# Fitting an antibody to a hydrophobic helical surface

How does an antibody grip a greasy patch bordered by polar and charged groups? The helices of this target, Coil containing protein, present aromatic and aliphatic side chains beside asparagines, arginines and acids. A binder has to cover the former without stranding the latter away from water.

Every structure and binding outcome here is predicted by computation, and none has been measured at the bench.

Target sequence: MREDKELARLKRKIDRLIAKCDRKSHEFNDFEIATIRRIAHAESINDLNYLVSISIQMIFDTHKIR

Starting antibody Fv: VH: QVQLQESGPGLVKPSETLSLTCTVSGGSISGDNLDWGWIRQPPGKGLEWIGSILYNGNTSYNPSLKSRVTISVDTSKNQFSLKMNSMTAADTAVYYCARGHFELSPRRGRSLLFNGDYWGQGTLVTVSS VL: QSALTQPPSVSGAPGQRVAISCTGSSANIGPDTFVHWYQQLPRTAPKLLIYGNSNRPSGVPDRFSGSQSGTSASLVITGLQPEDEADYFCQSLDLFDFHLVFGTGTKVTVL

This is the structural model for those sequences.
Amino acid sequence: MREDKELARLKRKIDRLIAKCDRKSHEFNDFEIATIRRIAHAESINDLNYLVSISIQMIFDTHKIR
Amino acid sequence: QVQLQESGPGLVKPSETLSLTCTVSGGSISGDNLDWGWIRQPPGKGLEWIGSILYNGNTSYNPSLKSRVTISVDTSKNQFSLKMNSMTAADTAVYYCARGHFELSPRRGRSLLFNGDYWGQGTLVTVSS
Amino acid sequence: QSALTQPPSVSGAPGQRVAISCTGSSANIGPDTFVHWYQQLPRTAPKLLIYGNSNRPSGVPDRFSGSQSGTSASLVITGLQPEDEADYFCQSLDLFDFHLVFGTGTKVTVL
């Protein structure tokens, strides 16, 4: 239940990232695509290791997503 | 200077659980851009990453080993540990602990990856009846 | 676990140049990933030699250099010295499921 809400929050934050980058005509590189795809296919927050979590946080920071 | 030292049994019977501890000295285990890893090397063979942990307890594991590996951290003792269940002769190896360091650069992907900048001496674990 | 492919051995005389290849796939070596290199002297722990494709940590001589192109990386040793006789491993992140992979290892022999 809490885990489902955490993953849903992460996926909504990715939606904001995609929308912001689309407005800027930013094309995602292979690392960004792989990170987003890995999270999109997760069924639980526990399916994600910290390498994925650090990677997506770095991408959020780069594009200033809160 | 940061030093890492593995400790634990050198001999494990088949089907039993390996338990190793890495003690960190000369620096704190609680670093924001650091992770703490276990790597093994069968005699005469190459390196295999087992898994790593952040000081907050978050882990990452080698997918081929994940079902039988648990890595944990004790920040109050400046230590992190490895448990590996169901040991077989194929698990005989030198086991290393190591510190990883990352730098955050999305366009370069630099040092998001474990790049072991300090290694323990290694401890030989033999799986034998 | 998939491994990055390295030649099993290379050799050279003192003063010569040797190169070690590290070959992967687009999932683990490419323009948006990094390759790190480790030196392992006989009966010792590995030591970080090159990180982020081409950067040398403090204390690593400039005769060691690294590069990446396509799905391959290369470690070059110029001015080969007897103490360079060791095993060398590359390492990267596999982007399919985000795990660390090492290369198969290369033994450098100084003749």

Numbering runs sequentially along each chain. At the outset, heavy-chain D35, S52, L54, T59 and S60 gather around target Y50, while light-chain D32, L95, F98 and L100 cover the area around target F31, A34 and L51. Each mutant is built on and compared with the reference, the best design so far.

## 1. Heavy-chain I53Y and light-chain F98V

What happens when I53Y adds a ring to CDR-H2 and F98V removes one from CDR-L3? The mutant comes out far behind in the prediction. Light-chain F98 lies against target A34, T35, R38, L51 and V52, whereas heavy-chain I53 only grazes target Y50. Valine may be too small for that broad patch, but the mutant cannot be placed reliably, and either substitution could be responsible.

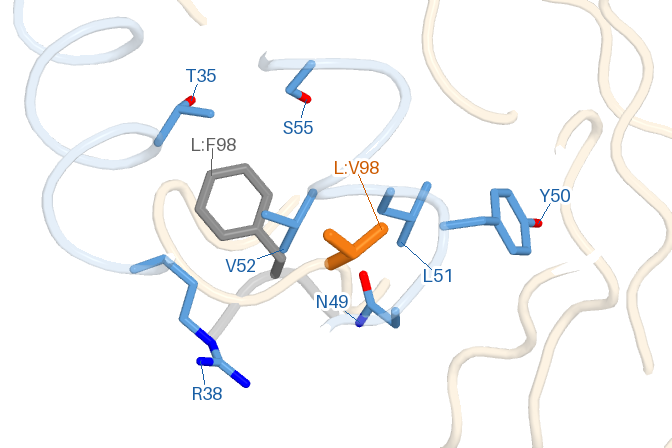
Light-chain F98V overlaid on the earlier pose, with the old side chain gray, the new one orange and target residues, including T35, R38 and L51, blue. These views use one predicted model apiece and draw its polar contacts as dashes; a bond that most other predictions lack is treated as absent in the text.

## 2. Heavy-chain L54G and L112I

Suppose two leucines change, through L54G in CDR-H2 and L112I in CDR-H3: what follows? The prediction puts this pair far behind. Isoleucine gains contact with target F31, but glycine gives up leucine's packing against target Y50 and I54. The antibody shifts, and heavy-chain D35 loses its hydrogen bond to target Y50. A loosened hold on that tyrosine plausibly outweighs the gain.

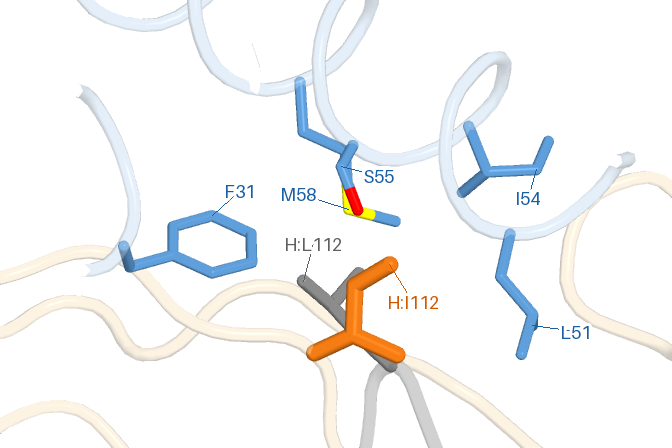
Heavy-chain L112I with target F31, I54 and M58.

## 3. Heavy-chain S105Q and light-chain F98L

How does F98L fare alongside S105Q in CDR-H3? It also lands far behind in the prediction, with no trustworthy binding arrangement. Heavy-chain S105 has no lasting target contact to lose, so suspicion falls on the light chain. Leucine is hydrophobic, but may be a poor stand-in for a flat ring.

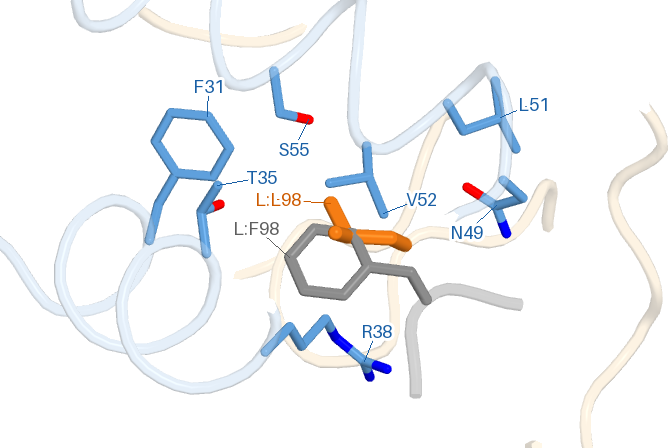
Light-chain F98L with target T35, R38, L51 and V52.

## 4. Heavy-chain T59F and L112F

What do two added phenylalanines, T59F and L112F, bring? In the prediction they leave the mutant far behind. Heavy-chain T59 bonds to target Y50 backbone to backbone, and heavy-chain L112 makes no regular contact. The rings might crowd the interface, though the modelled complex is too uncertain to tell.

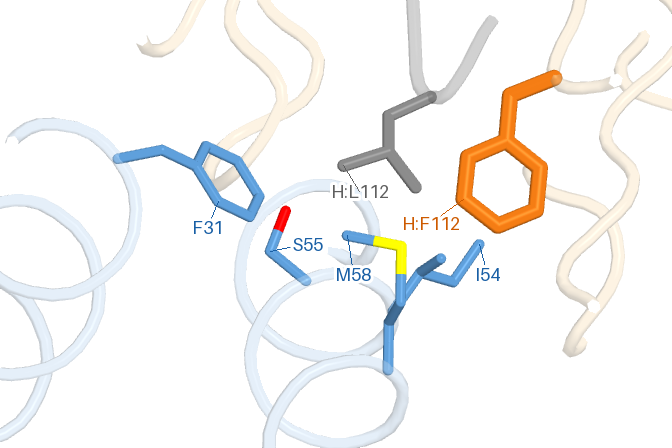
Heavy-chain L112F overlaid on the earlier pose, with target F31, I54 and M58.

## 5. Heavy-chain S60A and light-chain D32G

What if S60A removes a hydroxyl from CDR-H2 and D32G removes an acid from CDR-L1? This mutant comes out ahead in the prediction and becomes the reference, carrying both substitutions forward.

Alanine forfeits serine's hydrogen bond to target N49 but still nestles against target N49, Y50 and L51. Glycine sheds most of aspartate's contact with target N29 and F31, along with a negative charge close to target D30. Light-chain P31 gains a backbone bond to that D30, while target Y50 gains a hydrogen bond from heavy-chain S52 and loses the one from heavy-chain T59. Relief of charge repulsion is a plausible explanation, although neither substitution is tested alone.

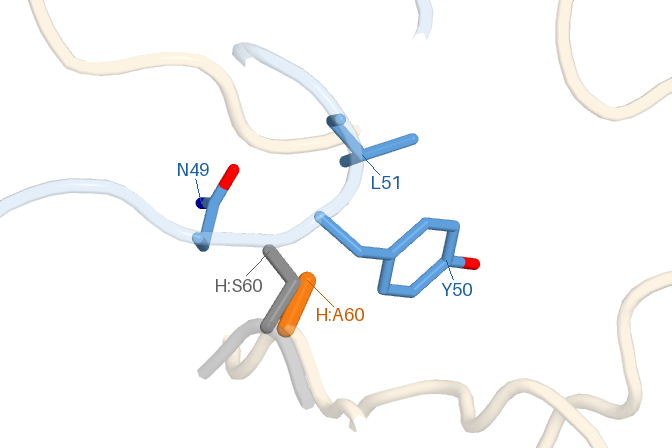
Heavy-chain S60A with target N49, Y50 and L51.

## 6. Heavy-chain L54D and P106A

Where does L54D lead when paired with P106A in CDR-H3? The mutant is about level in the prediction, so the reference stays. Aspartate only skims target Y50, where leucine packed, and alanine loses proline's faint touch on target T62. New contacts may compensate: heavy-chain N58 meets target Y50, and light-chain F34 meets target M58.

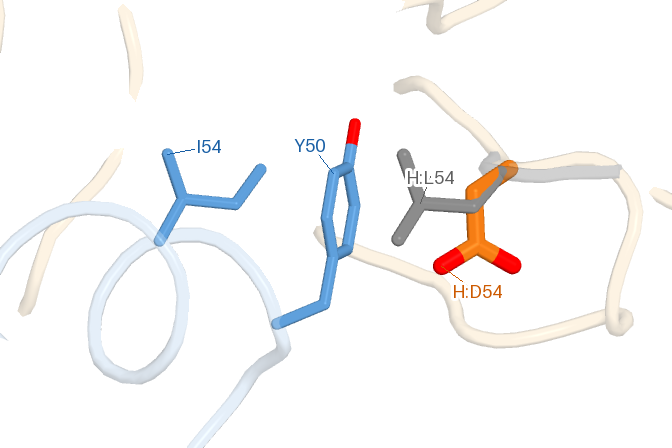
Heavy-chain L54D with target Y50 and I54.

## 7. Light-chain L93R and F96D

How does CDR-L3 respond to two charges, L93R and F96D? The mutant falls far behind in the prediction. Leucine brushes target F31, L51 and S55, and phenylalanine brushes target R38. One might expect aspartate to pair with that arginine, but no dependable complex emerges. Burying charge near the hydrophobic patch may cost too much.

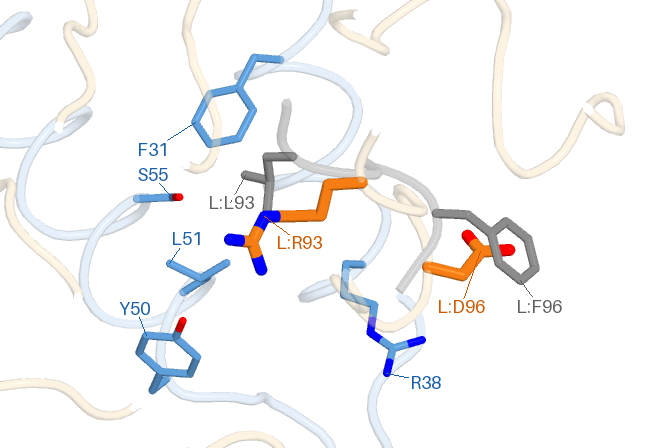
Light-chain L93R and F96D with target F31, R38 and L51.

## 8. Heavy-chain L34Q and A60S

What if A60S restores the serine while L34Q changes CDR-H1? The pair comes out behind in the prediction. Serine recovers its hydrogen bond to target N49 and keeps the same packing partners, while neither residue at heavy-chain 34 consistently reaches the target. These contacts do not explain the decline, but they show that an added hydrogen bond is no guarantee of progress.

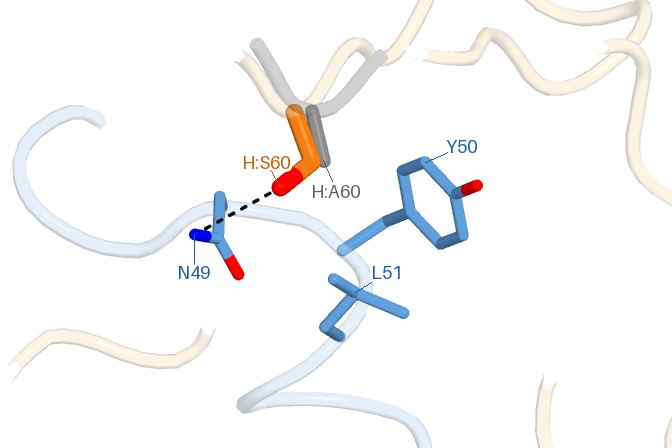
Heavy-chain A60S with target N49, Y50 and L51.

## 9. Heavy-chain L104F and L113I

Does reshaping CDR-H3 with L104F and L113I make a difference? The prediction is roughly a tie, and neither is kept. Phenylalanine settles against target M58, which its predecessor only grazed, while isoleucine loses the other leucine's contact with that methionine. One hydrophobic contact appears to replace another.

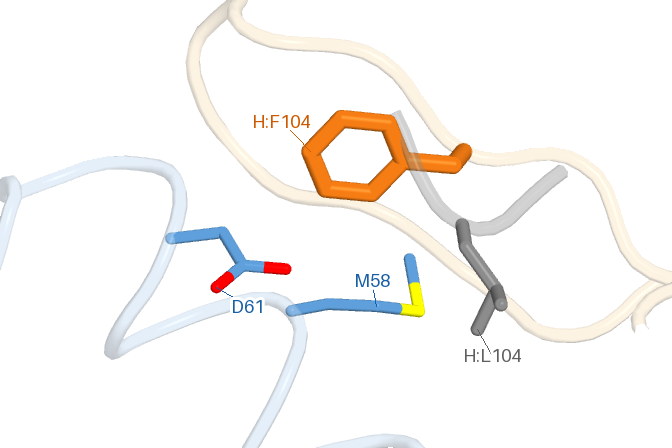
Heavy-chain L104F with target M58 and D61, the old binder overlaid on the new pose.

## 10. Heavy-chain D35I and L54Y

What comes of D35I in CDR-H1 together with L54Y? This mutant finishes behind in the prediction. Both new side chains still lie against target Y50, but isoleucine cannot accept a hydrogen bond as aspartate does. Light-chain P31 also loses its backbone bonds to target D30 and F31. Contacts gained elsewhere apparently fail to cover these losses.

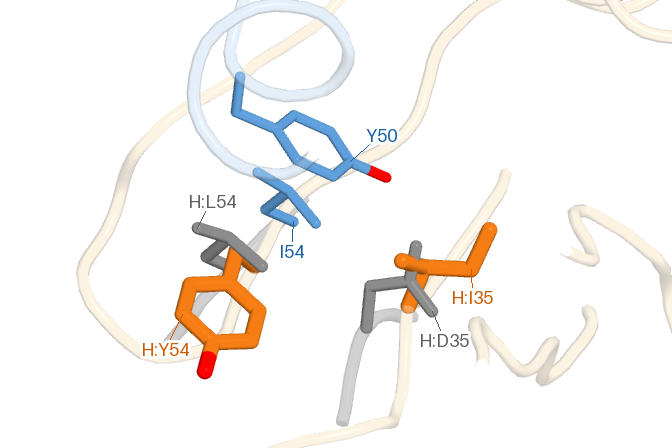
Heavy-chain D35I and L54Y with target Y50 and I54.

## 11. Heavy-chain S52D and L54F

And if CDR-H2 takes both S52D and L54F? The prediction places the mutant far behind. Phenylalanine spreads across target Y50, L51 and I54, yet heavy-chain positions 52 and 35 both lose their hydrogen bonds and packing with that tyrosine. Heavy-chain N56 bonds to it instead. A second acid near heavy-chain D35 may disrupt the original arrangement.

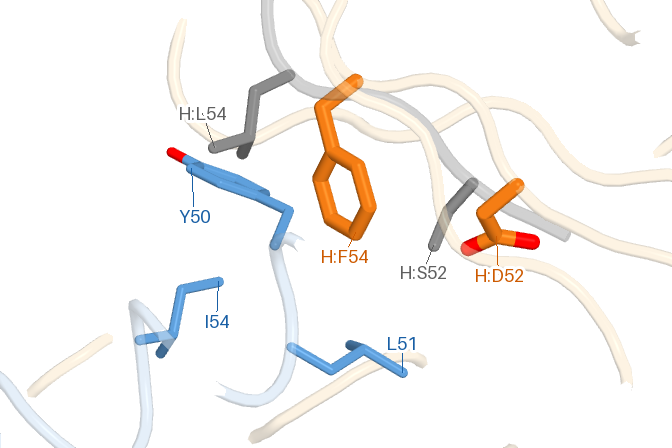
Heavy-chain S52D and L54F with target Y50, L51 and I54.

## 12. Heavy-chain T59S and light-chain F98H

What does a polar ring do, when F98H accompanies T59S? The mutant trails far behind in the prediction. Serine, like threonine, hardly meets target N49 and Y50. Histidine keeps much of phenylalanine's packing and hydrogen-bonds to target T35 and R38, but loses target A34 and the backbone bond to target N49. The antibody shifts and light-chain P31 loses its hold, suggesting that the new bonds come at the expense of overall fit.

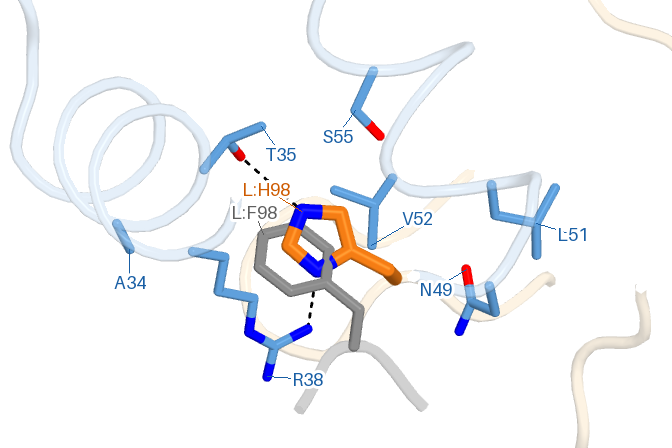
Light-chain F98H with target A34, T35, R38 and L51.

## 13. Light-chain P31Q and F98Q

How do two glutamines fare, P31Q in CDR-L1 and F98Q in CDR-L3? They come out far behind in the prediction. The first still touches target D30 but lacks proline's backbone bonds. The second hydrogen-bonds to target T35 and retains packing only with target V52. Flexible amides probably cannot supply the shapes of these rigid rings.

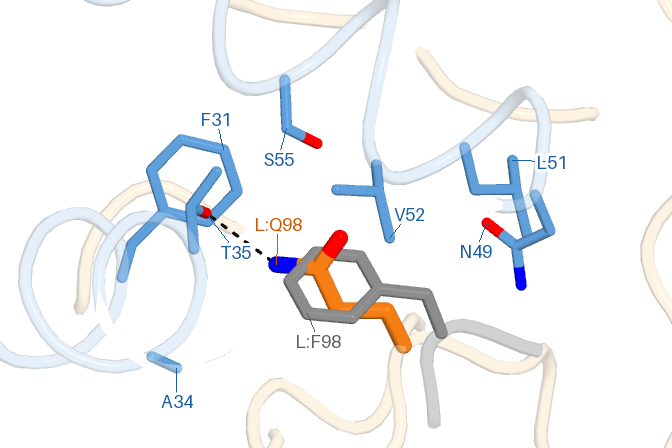
Light-chain F98Q with target T35, L51 and V52.

## 14. Heavy-chain P106A and light-chain F96W

What happens when F96W enlarges a CDR-L3 ring alongside P106A? The mutant runs about even in the prediction, leaving the reference unchanged. Phenylalanine's glancing contact with target R38 gives way to tryptophan's packing and backbone bond with target R37. Alanine remains peripheral, just brushing target D61. Extra contact at this edge seems to add little.

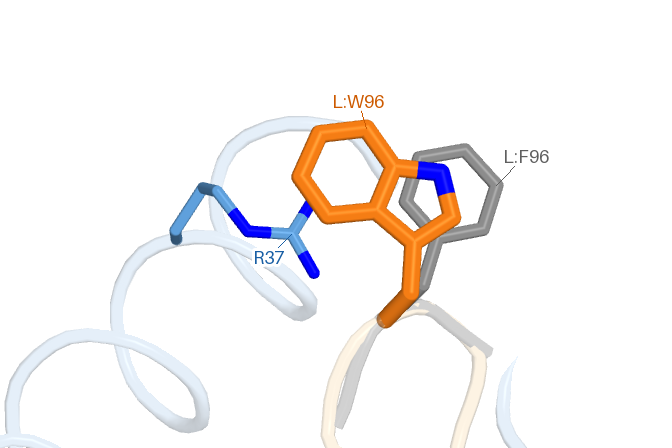
Light-chain F96W with target R37.

## 15. Heavy-chain P106R and G116F

What if CDR-H3 exchanges a proline and a glycine through P106R and G116F? The mutant moves ahead in the prediction, and both substitutions enter the reference.

Neither new side chain holds a steady target contact, and of the old pair only proline grazed target T62. Elsewhere, heavy-chain R108 and R110 gain backbone hydrogen bonds to target N29, while heavy-chain S52 and light-chain P31 lose their hydrogen bonds to the target. Proline and glycine strongly influence backbone shape, so the loop may have rearranged, though the credit cannot be divided.

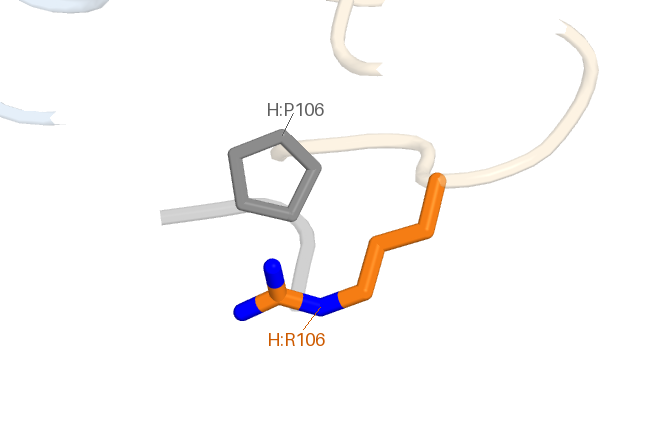
Heavy-chain P106R, with the old binder overlaid on the new pose and no target residue near enough to draw.

## 16. Heavy-chain R110S and light-chain L93A

What follows from shortening side chains with R110S in CDR-H3 and L93A in CDR-L3? The prediction leaves this mutant far behind. Serine touches target F31, but arginine's backbone bond to target N29 and packing against target T62 disappear. Alanine loses leucine's faint contacts with target F31 and L51. Either truncation could unsettle the loops.

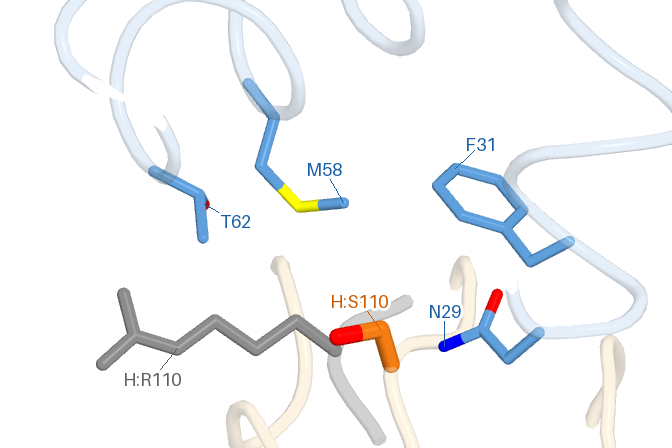
Heavy-chain R110S with target N29, F31 and T62.

## 17. Heavy-chain D35R and F114H

How does a charge reversal, D35R, combine with F114H in CDR-H3? The pair comes out far behind in the prediction. Arginine touches target Y50 without aspartate's hydrogen bond. Histidine bonds to that tyrosine but abandons phenylalanine's contact with target L51, and the CDR-H3 bonds to target N29 vanish. The replacement bond seems too little to offset all this.

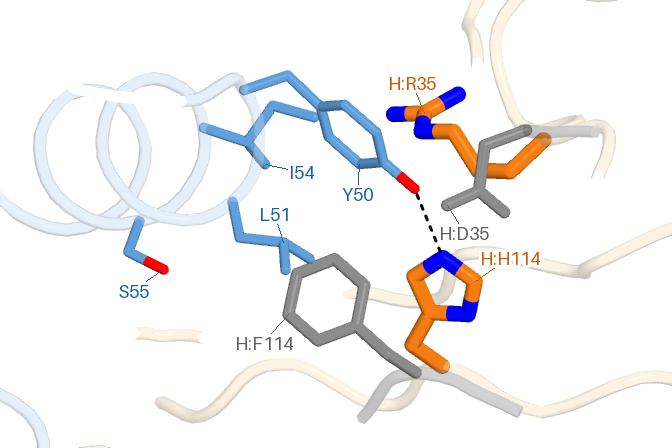
Heavy-chain D35R and F114H with target Y50, L51 and I54.

## What does this target want?

The best design is mutant 15, far ahead of the start in the prediction and with a confidently modelled interface. It carries heavy-chain S60A, P106R and G116F, and light-chain D32G.

Final sequence: VH: QVQLQESGPGLVKPSETLSLTCTVSGGSISGDNLDWGWIRQPPGKGLEWIGSILYNGNTAYNPSLKSRVTISVDTSKNQFSLKMNSMTAADTAVYYCARGHFELSRRRGRSLLFNFDYWGQGTLVTVSS VL: QSALTQPPSVSGAPGQRVAISCTGSSANIGPGTFVHWYQQLPRTAPKLLIYGNSNRPSGVPDRFSGSQSGTSASLVITGLQPEDEADYFCQSLDLFDFHLVFGTGTKVTVL

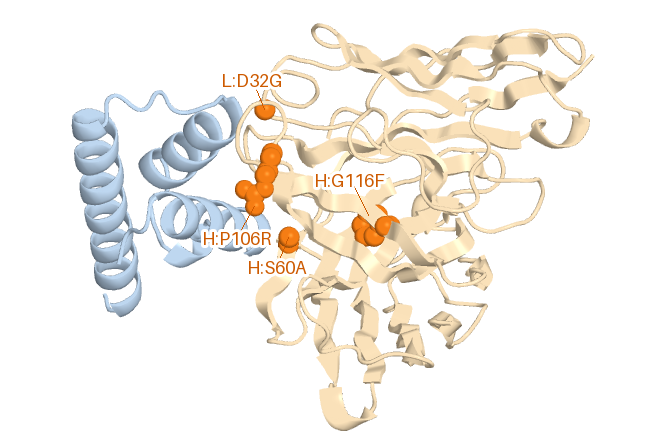
The whole final complex, with the target pale blue, the binder pale orange and side chains that differ from the start as orange spheres.

The predictions favor phenylalanine at light-chain 98, spanning target A34, T35, R38, L51 and V52, and aspartate at heavy-chain 35, hydrogen-bonded to target Y50. Every mutant replacing either falls behind, although each carries a second substitution. Around them, hydrophobic side chains at heavy-chain 102, 104, 112 and 114 and light-chain 95 and 100 cover target F31, L51, I54 and M58. Heavy-chain 54 seems less strict, accepting aspartate in one pairing.

They also favor small, uncharged residues at heavy-chain 60 and light-chain 32, taken together, and a CDR-H3 that reaches target N29, as it does with arginine at heavy-chain 106 and phenylalanine at 116. They argue against an acid beside target D30, new charges at heavy-chain 52 or in CDR-L3, and trading broad aromatic packing for extra hydrogen bonds.